Substitutions in an antibody Fv against a YciI family protein

The target was a YciI family protein from Bacteroidota.

Target sequence: MKQYLLLLKGKKELDYSPEQLQKRLEEYRTWVTTIEEHYVADNRLERIGAHISQKNEITTDGPFLEAKEIIAGFIIIKATNLDEAVTISNSSPLLNYFEIYVRPMVPND

Starting Fv, with heavy chain (HC) and light chain (LC) each numbered sequentially: VH: QVQLVESGGGLVKPGGSLRLSCAASGFTFSYYSMSWVRQAPGKGLEWVGRITDKLDLYTTDYAAPVKGRFTFSRDDSKNTLYLQMSSLKTEDTALYYCTTDNDNWFSLSNLKDYWGQGTLVTVSS VL: DIQMTQSPSSLSASVGDRVTITCRASQSVGRWFNWYQQKPGKAPKFLIYAVKRLAGGVPSRFRGSGSGTDFTLTISSLQPEDFATYYCQQSGVTTDTFGQGTKVEIK

Co-folded model of the target and the binder:
């Protein structure tokens, strides 16, 4: 099976209560369980970063960037084709909080 | 080299208070959720609680036997985890480990399992 | 709270034996299930995570299996360094739970 990168794009400032964070995690864990055979890895990304559009043109991700341009994390899944990867991604409860970009990965050995 | 070093254990009477510290080095402490795990002499492991990192808003969760009596805190600028214990009972007697909490809501790929050597707390009349 | 029950509480085995330890959760824990090894006087060591994935440096004679509520740790050919106490653990959203432990002793 081929790997697909799911980029989680969302608002810069997500004002969650502790209870809302717990609910989001429970929903996510339930979803990961349903897709266990496809799940490879994930990680959170920090809210601060940099965009370099060309040499010496550097924009930092901070309070001045629009929230929907912040990449909050990623998930790697495996699937037989892009249609299946999209179907899996579309079932994610993370769509309540993020947009998901599904990108096929070039195979590595 | 990663190190977790607990301190502050000792002998205390029932109803007393004690503060444990865990000094961390060799990794980026502020991006790890942390747990306390205890082990009574000759007994098994017992999870005490967790404090999450800054990205998860420093939330805390406690095991039922200690809820309301124990309070976790952390100072990321000092790479230090704290356990404030109050209303101590004889059943709180144990070796207290601090450890990284590897199963955040993300990531199986970056699991780290760092443990200190523990600090002994004895609650006795 | 989720309760984790290991069986047996202890066992005696010889070098080269196949050893099997079971752990039952009071409710389904999914992939958030781990095994730890602890030798006397030492801190616990992460052995297996996500039910079946070996932690770094863990020999291939260790195998985790199971799903839902029932999980198994198998040592295919027991070595002298494997005499230890083994703990299962579930990692919950709010709380974690260890099993009571299984002591593996030399026969």
């Amino acid at each position: 099976m081929k790997q697909y990168l799911l980029l989680l794009k969302g608002k810069k400032e997500l004002d969650y209560s502790p209870e809302q964070l717990q609910k989001r995690l429970e929903e996510y864990r339930t979803w990961v369980t349903t897709i266990e055979e496809h799940y490879v890895a994930d990680n959170r990304l920090e809210r601060i970063g940099a965009h370099i559009s060309q040499k010496n043109e550097i924009t930092t991700d901070g309070p001045f960037l629009e929230a929907k341009e912040i990449i909050a994390g990623f998930i790697i899944i495996k699937a037989t084709n892009l249609d299946e990867a999209v179907t899996i991604s579309n079932s994610s409860p993370l769509l309540n909080y993020f947009e998901i970009y599904v990108r096929p990965m070039v195979p590595n050995d | 080299q990663v190190q977790l070093v607990e301190s502050g254990g000792g002998l205390v009477k029932p109803g007393g208070s004690l503060r444990l510290s865990c000094a961390a080095s060799g990794f980026t402490f502020s991006y790890y959720s942390m747990s306390w795990v205890r082990q009574a002499p000759g007994k098994g492991l017992e999870w005490v609680g967790r404090i999450t990192d800054k990205l998860d808003l420093y939330t805390t969760d406690y095991a039922a036997p200690v809820k309301g009596r124990f309070t976790f805190s952390r100072d990321d600028s000092k790479n230090t985890l704290y356990l404030q214990m109050s209303s101590l009972k004889t059943e709180d007697t144990a070796l207290y480990y601090c450890t990284t909490d590897n199963d955040n809501w993300f990531s199986l790929s970056n699991l780290k399992d760092y443990w200190g050597q523990g600090t002994l707390v004895t609650v006795s009349s | 709270d989720i309760q984790m029950t290991q069986s047996p509480s202890s066992l005696s085995a010889s070098v080269g034996d196949r050893v099997t330890i079971t752990c039952r959760a009071s409710q389904s824990v999914g992939r958030w299930f781990n095994w730890y090894q602890q030798k006397p006087g030492k801190a616990p060591k992460f052995l297996i995570y996500a039910v079946k994935r070996l932690a770094g440096g863990v020999p291939s004679r260790f195998r985790g299996s199971g799903s839902g509520t029932d999980f198994t740790l198998t040592i295919s050919s027991l070595q002298p360094e494997d005499f230890a106490t083994y703990y299962c653990q579930q990692s919950g959203v709010t709380t974690d739970t260890f099993g009571q432990g299984t002591k593996v002793e030399i026969k």

All structures and outcomes here were computed, and none was checked by experiment.

1. The first mutant changed D to V at HC position 103 and F to L at 106, both in CDR-H3. D103 had grazed target R29, while F106 had packed against target L8, Y28, N43 and R44. Predicted association was favored over the starting design, and both substitutions were kept. V103 made only light contact, but L106 reached target D42 and I75 and formed a backbone-to-backbone hydrogen bond with R44. Leucine may have let the loop settle closer to that strand.

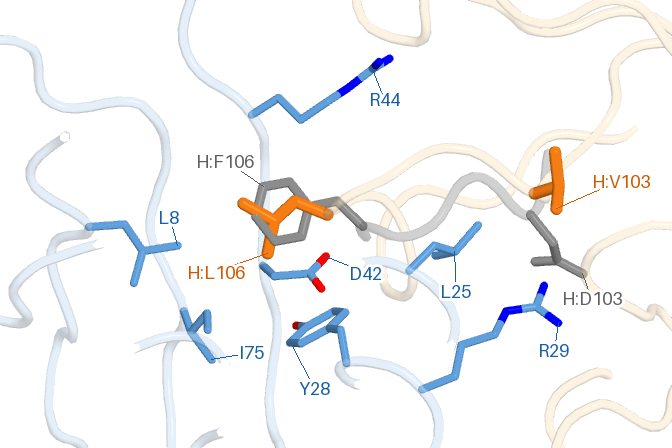
HC F106L and D103V near target L8, Y28, R29 and R44, with old side chains gray, new ones orange and target residues blue. Dashes in these pictures mark polar contacts in a single prediction; the description keeps to bonds found in a majority of the models.

2. L went back to F at HC position 106, giving up the leucine's packing, and S became G at LC position 91, whose backbone had bonded to target R29. Against the best design so far, the predicted effect on binding was a reduction. G91 kept its bond, but F106 lost target I75 and the backbone pairing with R44. This again suggested a preference for leucine, although neither comparison isolated it.

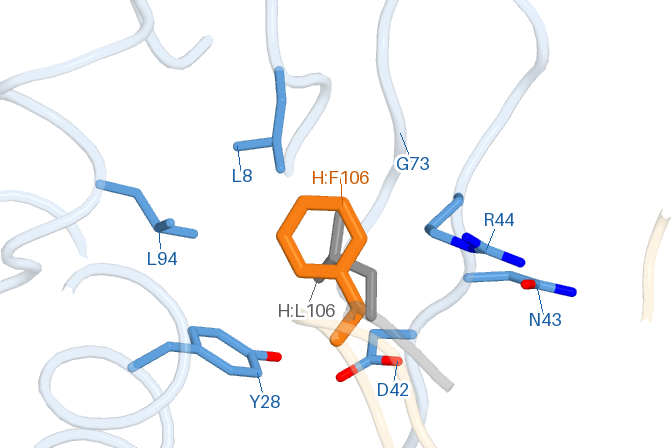
HC L106F among target L8, Y28, N43, R44 and L94.

3. This mutant changed D to N at HC position 56, in CDR-H2, and N to Q at HC 104. D56 had formed a salt bridge with target R44, and N104 had brushed target L25 and R44. The pair increased predicted affinity and was carried forward. Both new residues made only glancing contact, while HC L106 gained target L94 and F98. The salt bridge seemed dispensable, but the contacts did not clearly explain the gain.

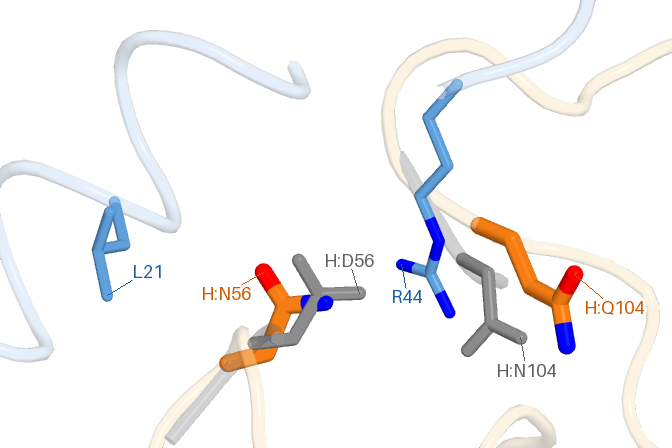
HC D56N and N104Q with target L21 and R44.

4. D became E at HC position 53, and S became T at HC 107. D53 had formed a salt bridge with target R44, and S107 had hydrogen-bonded to target N43 and the R44 backbone. Modelled association was strongly disfavored relative to the best design so far. E53 kept the bridge, whereas T107 lost the serine's bonds. Threonine's extra methyl may have fitted poorly against the strand.

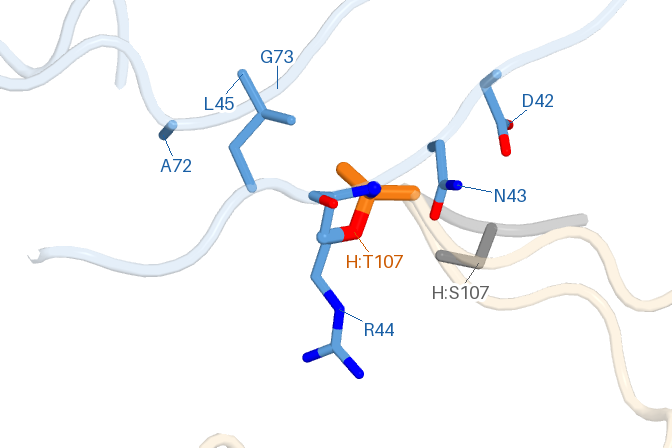
HC S107T beside target D42, N43 and R44.

5. W became L at HC position 105, and L became Y at HC 111. W105 had packed against target R24, L25, Y28, L94 and F98, while L111 had no lasting contact. The predicted effect on binding was a large reduction. L105 packed only on target R24 and R44, Y111 made no steady contact, and HC L106 lost its backbone pairing. Leucine was probably too small to replace the indole on this largely hydrophobic surface.

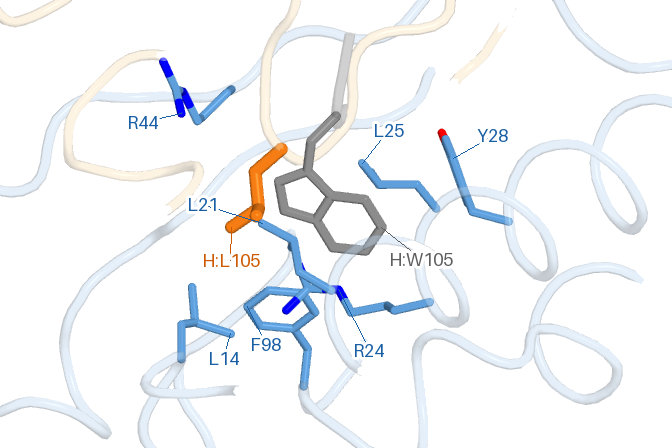
HC W105L with target R24, L25, Y28, R44 and F98.

6. The next substitutions were L to F at HC position 108 and S to I at HC 109. L108 had packed on target Y28, R29 and V32, and S109 had hydrogen-bonded to target Y39 and D42. Together they sharply decreased predicted affinity. F108 merely skimmed target Y39, and I109 kept only packing on target A41. Isoleucine lacks serine's hydroxyl, and the added bulk may have displaced the loop.

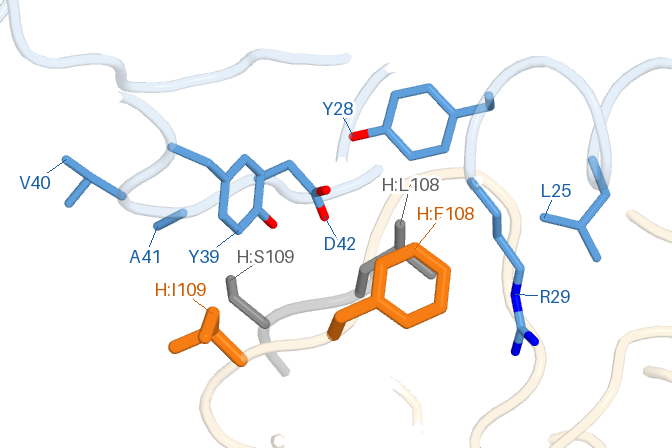
HC S109I and L108F near target Y28, Y39, A41 and D42.

7. Three LC substitutions came together: G to L at position 30 and R to I at 31, in CDR-L1, and S to D at 91, in CDR-L3. G30 had grazed target T33, R31 had packed along the same helix and formed a salt bridge with E36, and the S91 backbone had bonded to R29. Predicted association was favored over the best design so far, and all three were kept. L30 and I31 both packed on target T33, I31 still touched E36, and D91 added a salt bridge with R29. These gains plausibly outweighed the lost bridges from LC R31 and HC D53, though no single substitution could be credited.

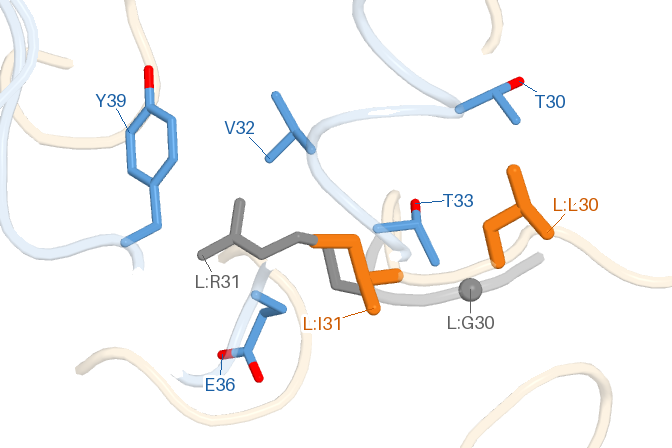
LC R31I and G30L beside target V32, T33 and E36.

8. Y became D at HC position 32, in CDR-H1, and W became L at HC 105. Y32 had brushed target R44, while W105 now lay against target L8, Y28, A72, L94 and F98. The computed effect on binding, judged against the new best design, was a large reduction. D32 found no stable partner, and L105 packed only on target L25 and Y28. Lost hydrophobic burial was the likely cause.

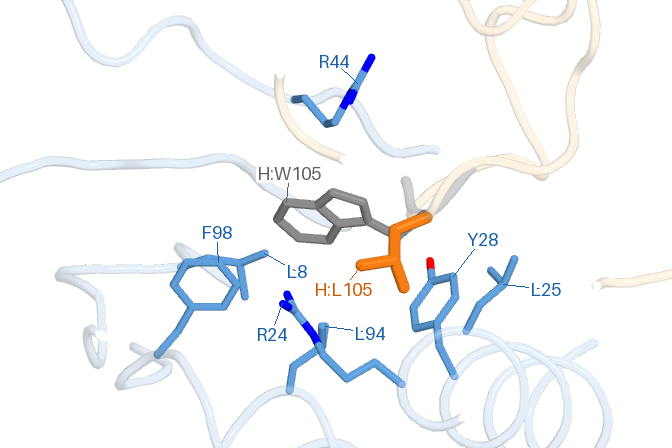
HC W105L with target L8, L25, Y28, L94 and F98.

9. W to L at HC position 105 and L to Y at HC 111 were tried again, now with the altered LC. W105 had occupied the patch around target L8 and F98, and L111 had no steady partner. Predicted affinity decreased greatly. L105 only grazed target R44, Y111 stayed unengaged, and HC L108 lost its backbone bond to target D42. The LC substitutions apparently could not compensate.

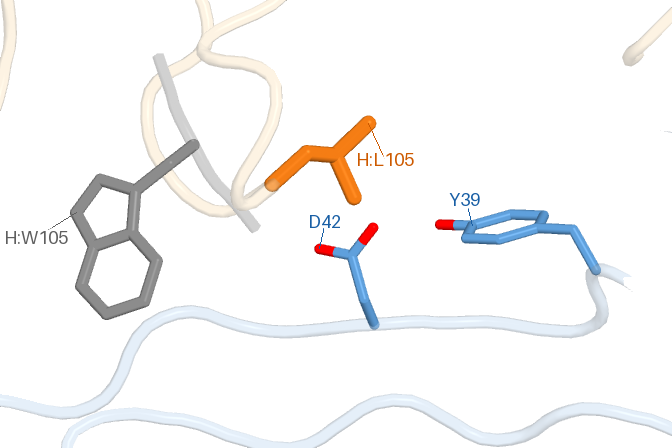
HC W105L near target Y39 and D42, with the old binder laid onto the new pose.

10. Y became N at HC position 31, and F became V at LC position 33. Y31 had packed on target E46 and bonded through its backbone to target R44, while F33 had no lasting contact. Predicted association was disfavored relative to the best design so far. N31 kept the backbone bond and traded packing for a hydrogen bond to E46, while HC W105 lost target L8. The trade may have been poor, or V33 may have supported CDR-L1 less well.

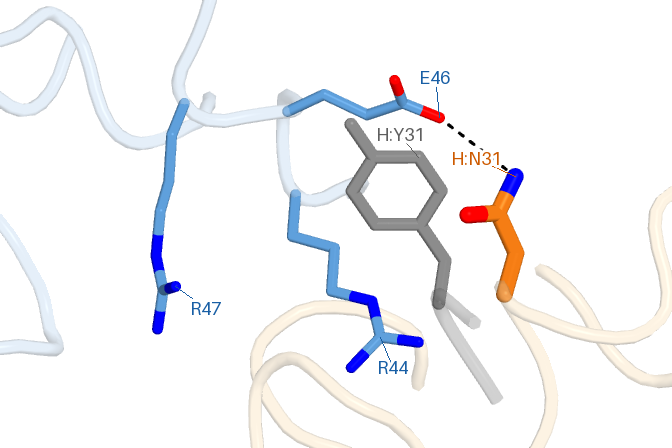
HC Y31N beside target R44, E46 and R47.

11. This mutant changed I to S at LC position 31 and D to S at LC 91. I31 had packed on target T33 and E36, and D91 had formed a salt bridge with target R29. The predicted effect on binding was a large reduction, and no reliable placement emerged from which to read contacts. Earlier designs had tolerated S91, so the small serine at 31 was a suspect, alone or in combination.

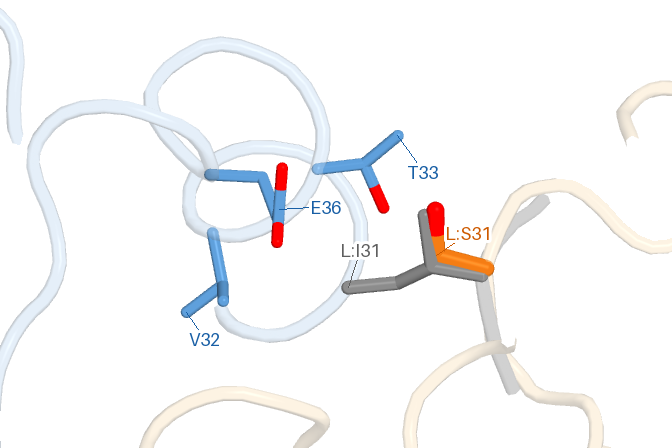
LC I31S near target V32, T33 and E36, with the mutant laid onto the earlier design's pose.

12. Y became R at HC position 31, which had rested on target E46, and I became Y at LC position 31, which had rested on target T33 and E36. The pair greatly decreased predicted affinity. The complex could not be modelled with confidence, so neither a charge pair with E46 nor the cause of the decline could be established.

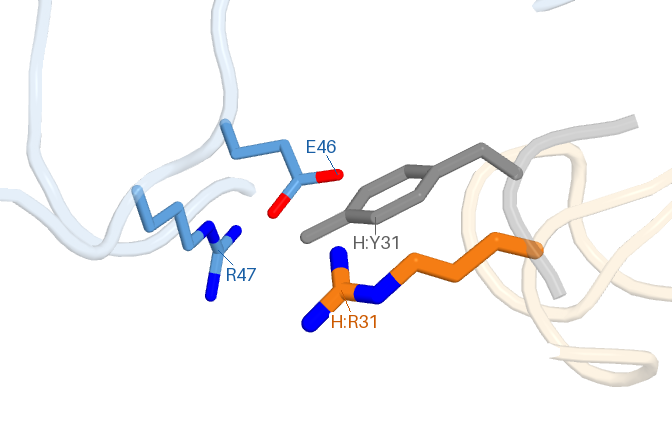
HC Y31R with target E46 and R47.

13. Y became F at HC position 31, L became I at HC 106, and G became W at LC 92. Y31 had contacted target R44 and E46, L106 had nestled among target L8, Y28, D42 to R44, G73 and I75, and G92 had grazed target R29. Computed association was strongly disfavored relative to the best design so far. F31 preserved the tyrosine's contacts, but I106 packed only on target R44 and L94. W92 packed on target E26 and R29, while LC D91 lost its salt bridge. Isoleucine's branching near the backbone, crowding at R29, or both could have been responsible.

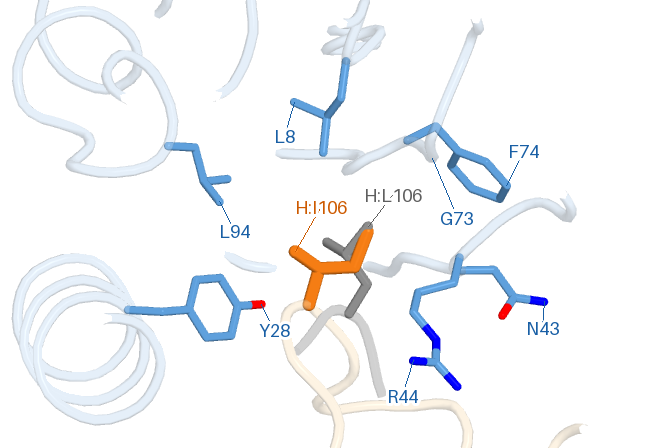
HC L106I among target L8, Y28, R44, G73 and L94.

14. Three HC substitutions were combined: Y to N at position 31, Y to A at 32 and W to L at 105. The tyrosines had touched target R44 and E46, and W105 had covered the patch around target L8 and F98. The predicted effect on binding was a large reduction. N31 again bonded to E46, A32 made no steady contact, and L105 only brushed R44. Every mutant carrying L105 had fared much worse, which implicated the missing tryptophan although that substitution was never made alone.

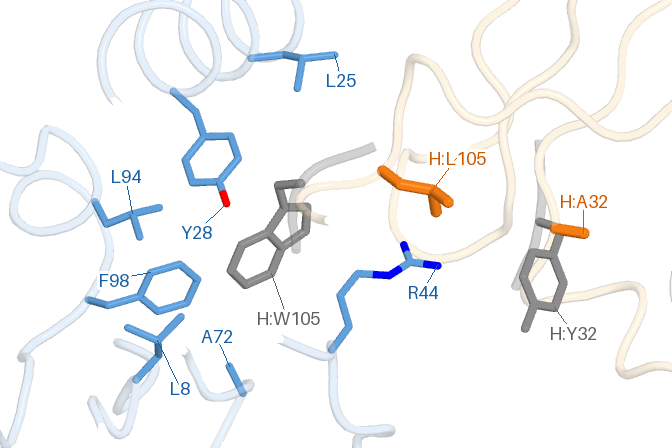
HC W105L and Y32A with target L8, Y28, R44, L94 and F98.

15. W became Y at LC position 32, and V became I at LC 93. W32 had packed on target R29 and V32 and bonded to the R29 backbone, while V93 had packed on target Q22, L25 and E26. Predicted affinity decreased. Y32 kept the bond but lost target V32, and I93 added packing on R29. The smaller ring may have covered the helix less well, although HC L106 also lost contacts.

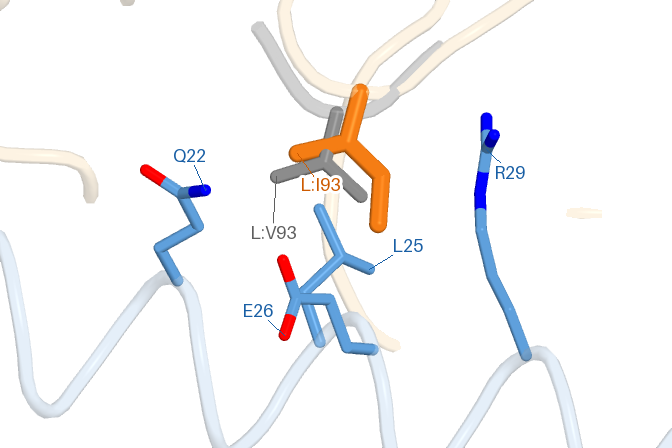
LC V93I beside target Q22, L25, E26 and R29.

The best design overall was mutant 7, predicted to bind far better than the start. It carried HC D56N, D103V, N104Q and F106L, with LC G30L, R31I and S91D.

Final sequence: VH: QVQLVESGGGLVKPGGSLRLSCAASGFTFSYYSMSWVRQAPGKGLEWVGRITDKLNLYTTDYAAPVKGRFTFSRDDSKNTLYLQMSSLKTEDTALYYCTTDNVQWLSLSNLKDYWGQGTLVTVSS VL: DIQMTQSPSSLSASVGDRVTITCRASQSVLIWFNWYQQKPGKAPKFLIYAVKRLAGGVPSRFRGSGSGTDFTLTISSLQPEDFATYYCQQDGVTTDTFGQGTKVEIK

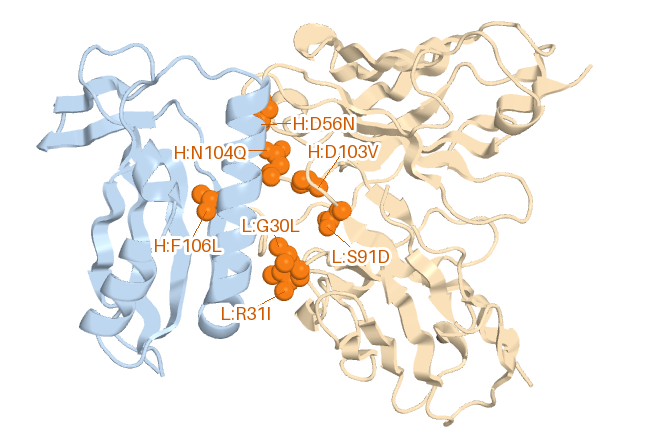
The final complex, with the target pale blue, the binder pale orange and side chains that differ from the start as orange spheres.

The predictions favored an interface centered on CDR-H3, though every mutant combined substitutions, so individual preferences remained inferences. The large aromatic HC W105 covered target L8, Y28, A72, L94 and F98, and leucine fitted beside it at HC 106. Small serines at HC 107 and 109 flanked HC L108 and bonded to target D42. Along the target helix, the predictions favored aliphatic LC residues at 30 and 31 over T33, tryptophan at LC 32 against R29 and V32, and aspartate at LC 91 opposite R29. Tyrosine remained the preferred residue at HC 31, against target E46.

The predictions disfavored mutants that shrank HC W105, put phenylalanine or isoleucine at HC 106, enlarged HC 107 to 109, or placed serine or tyrosine at LC 31. Salt bridges to target R44 were a poor guide, since the best design lacked them and several mutants with weaker predicted binding regained one.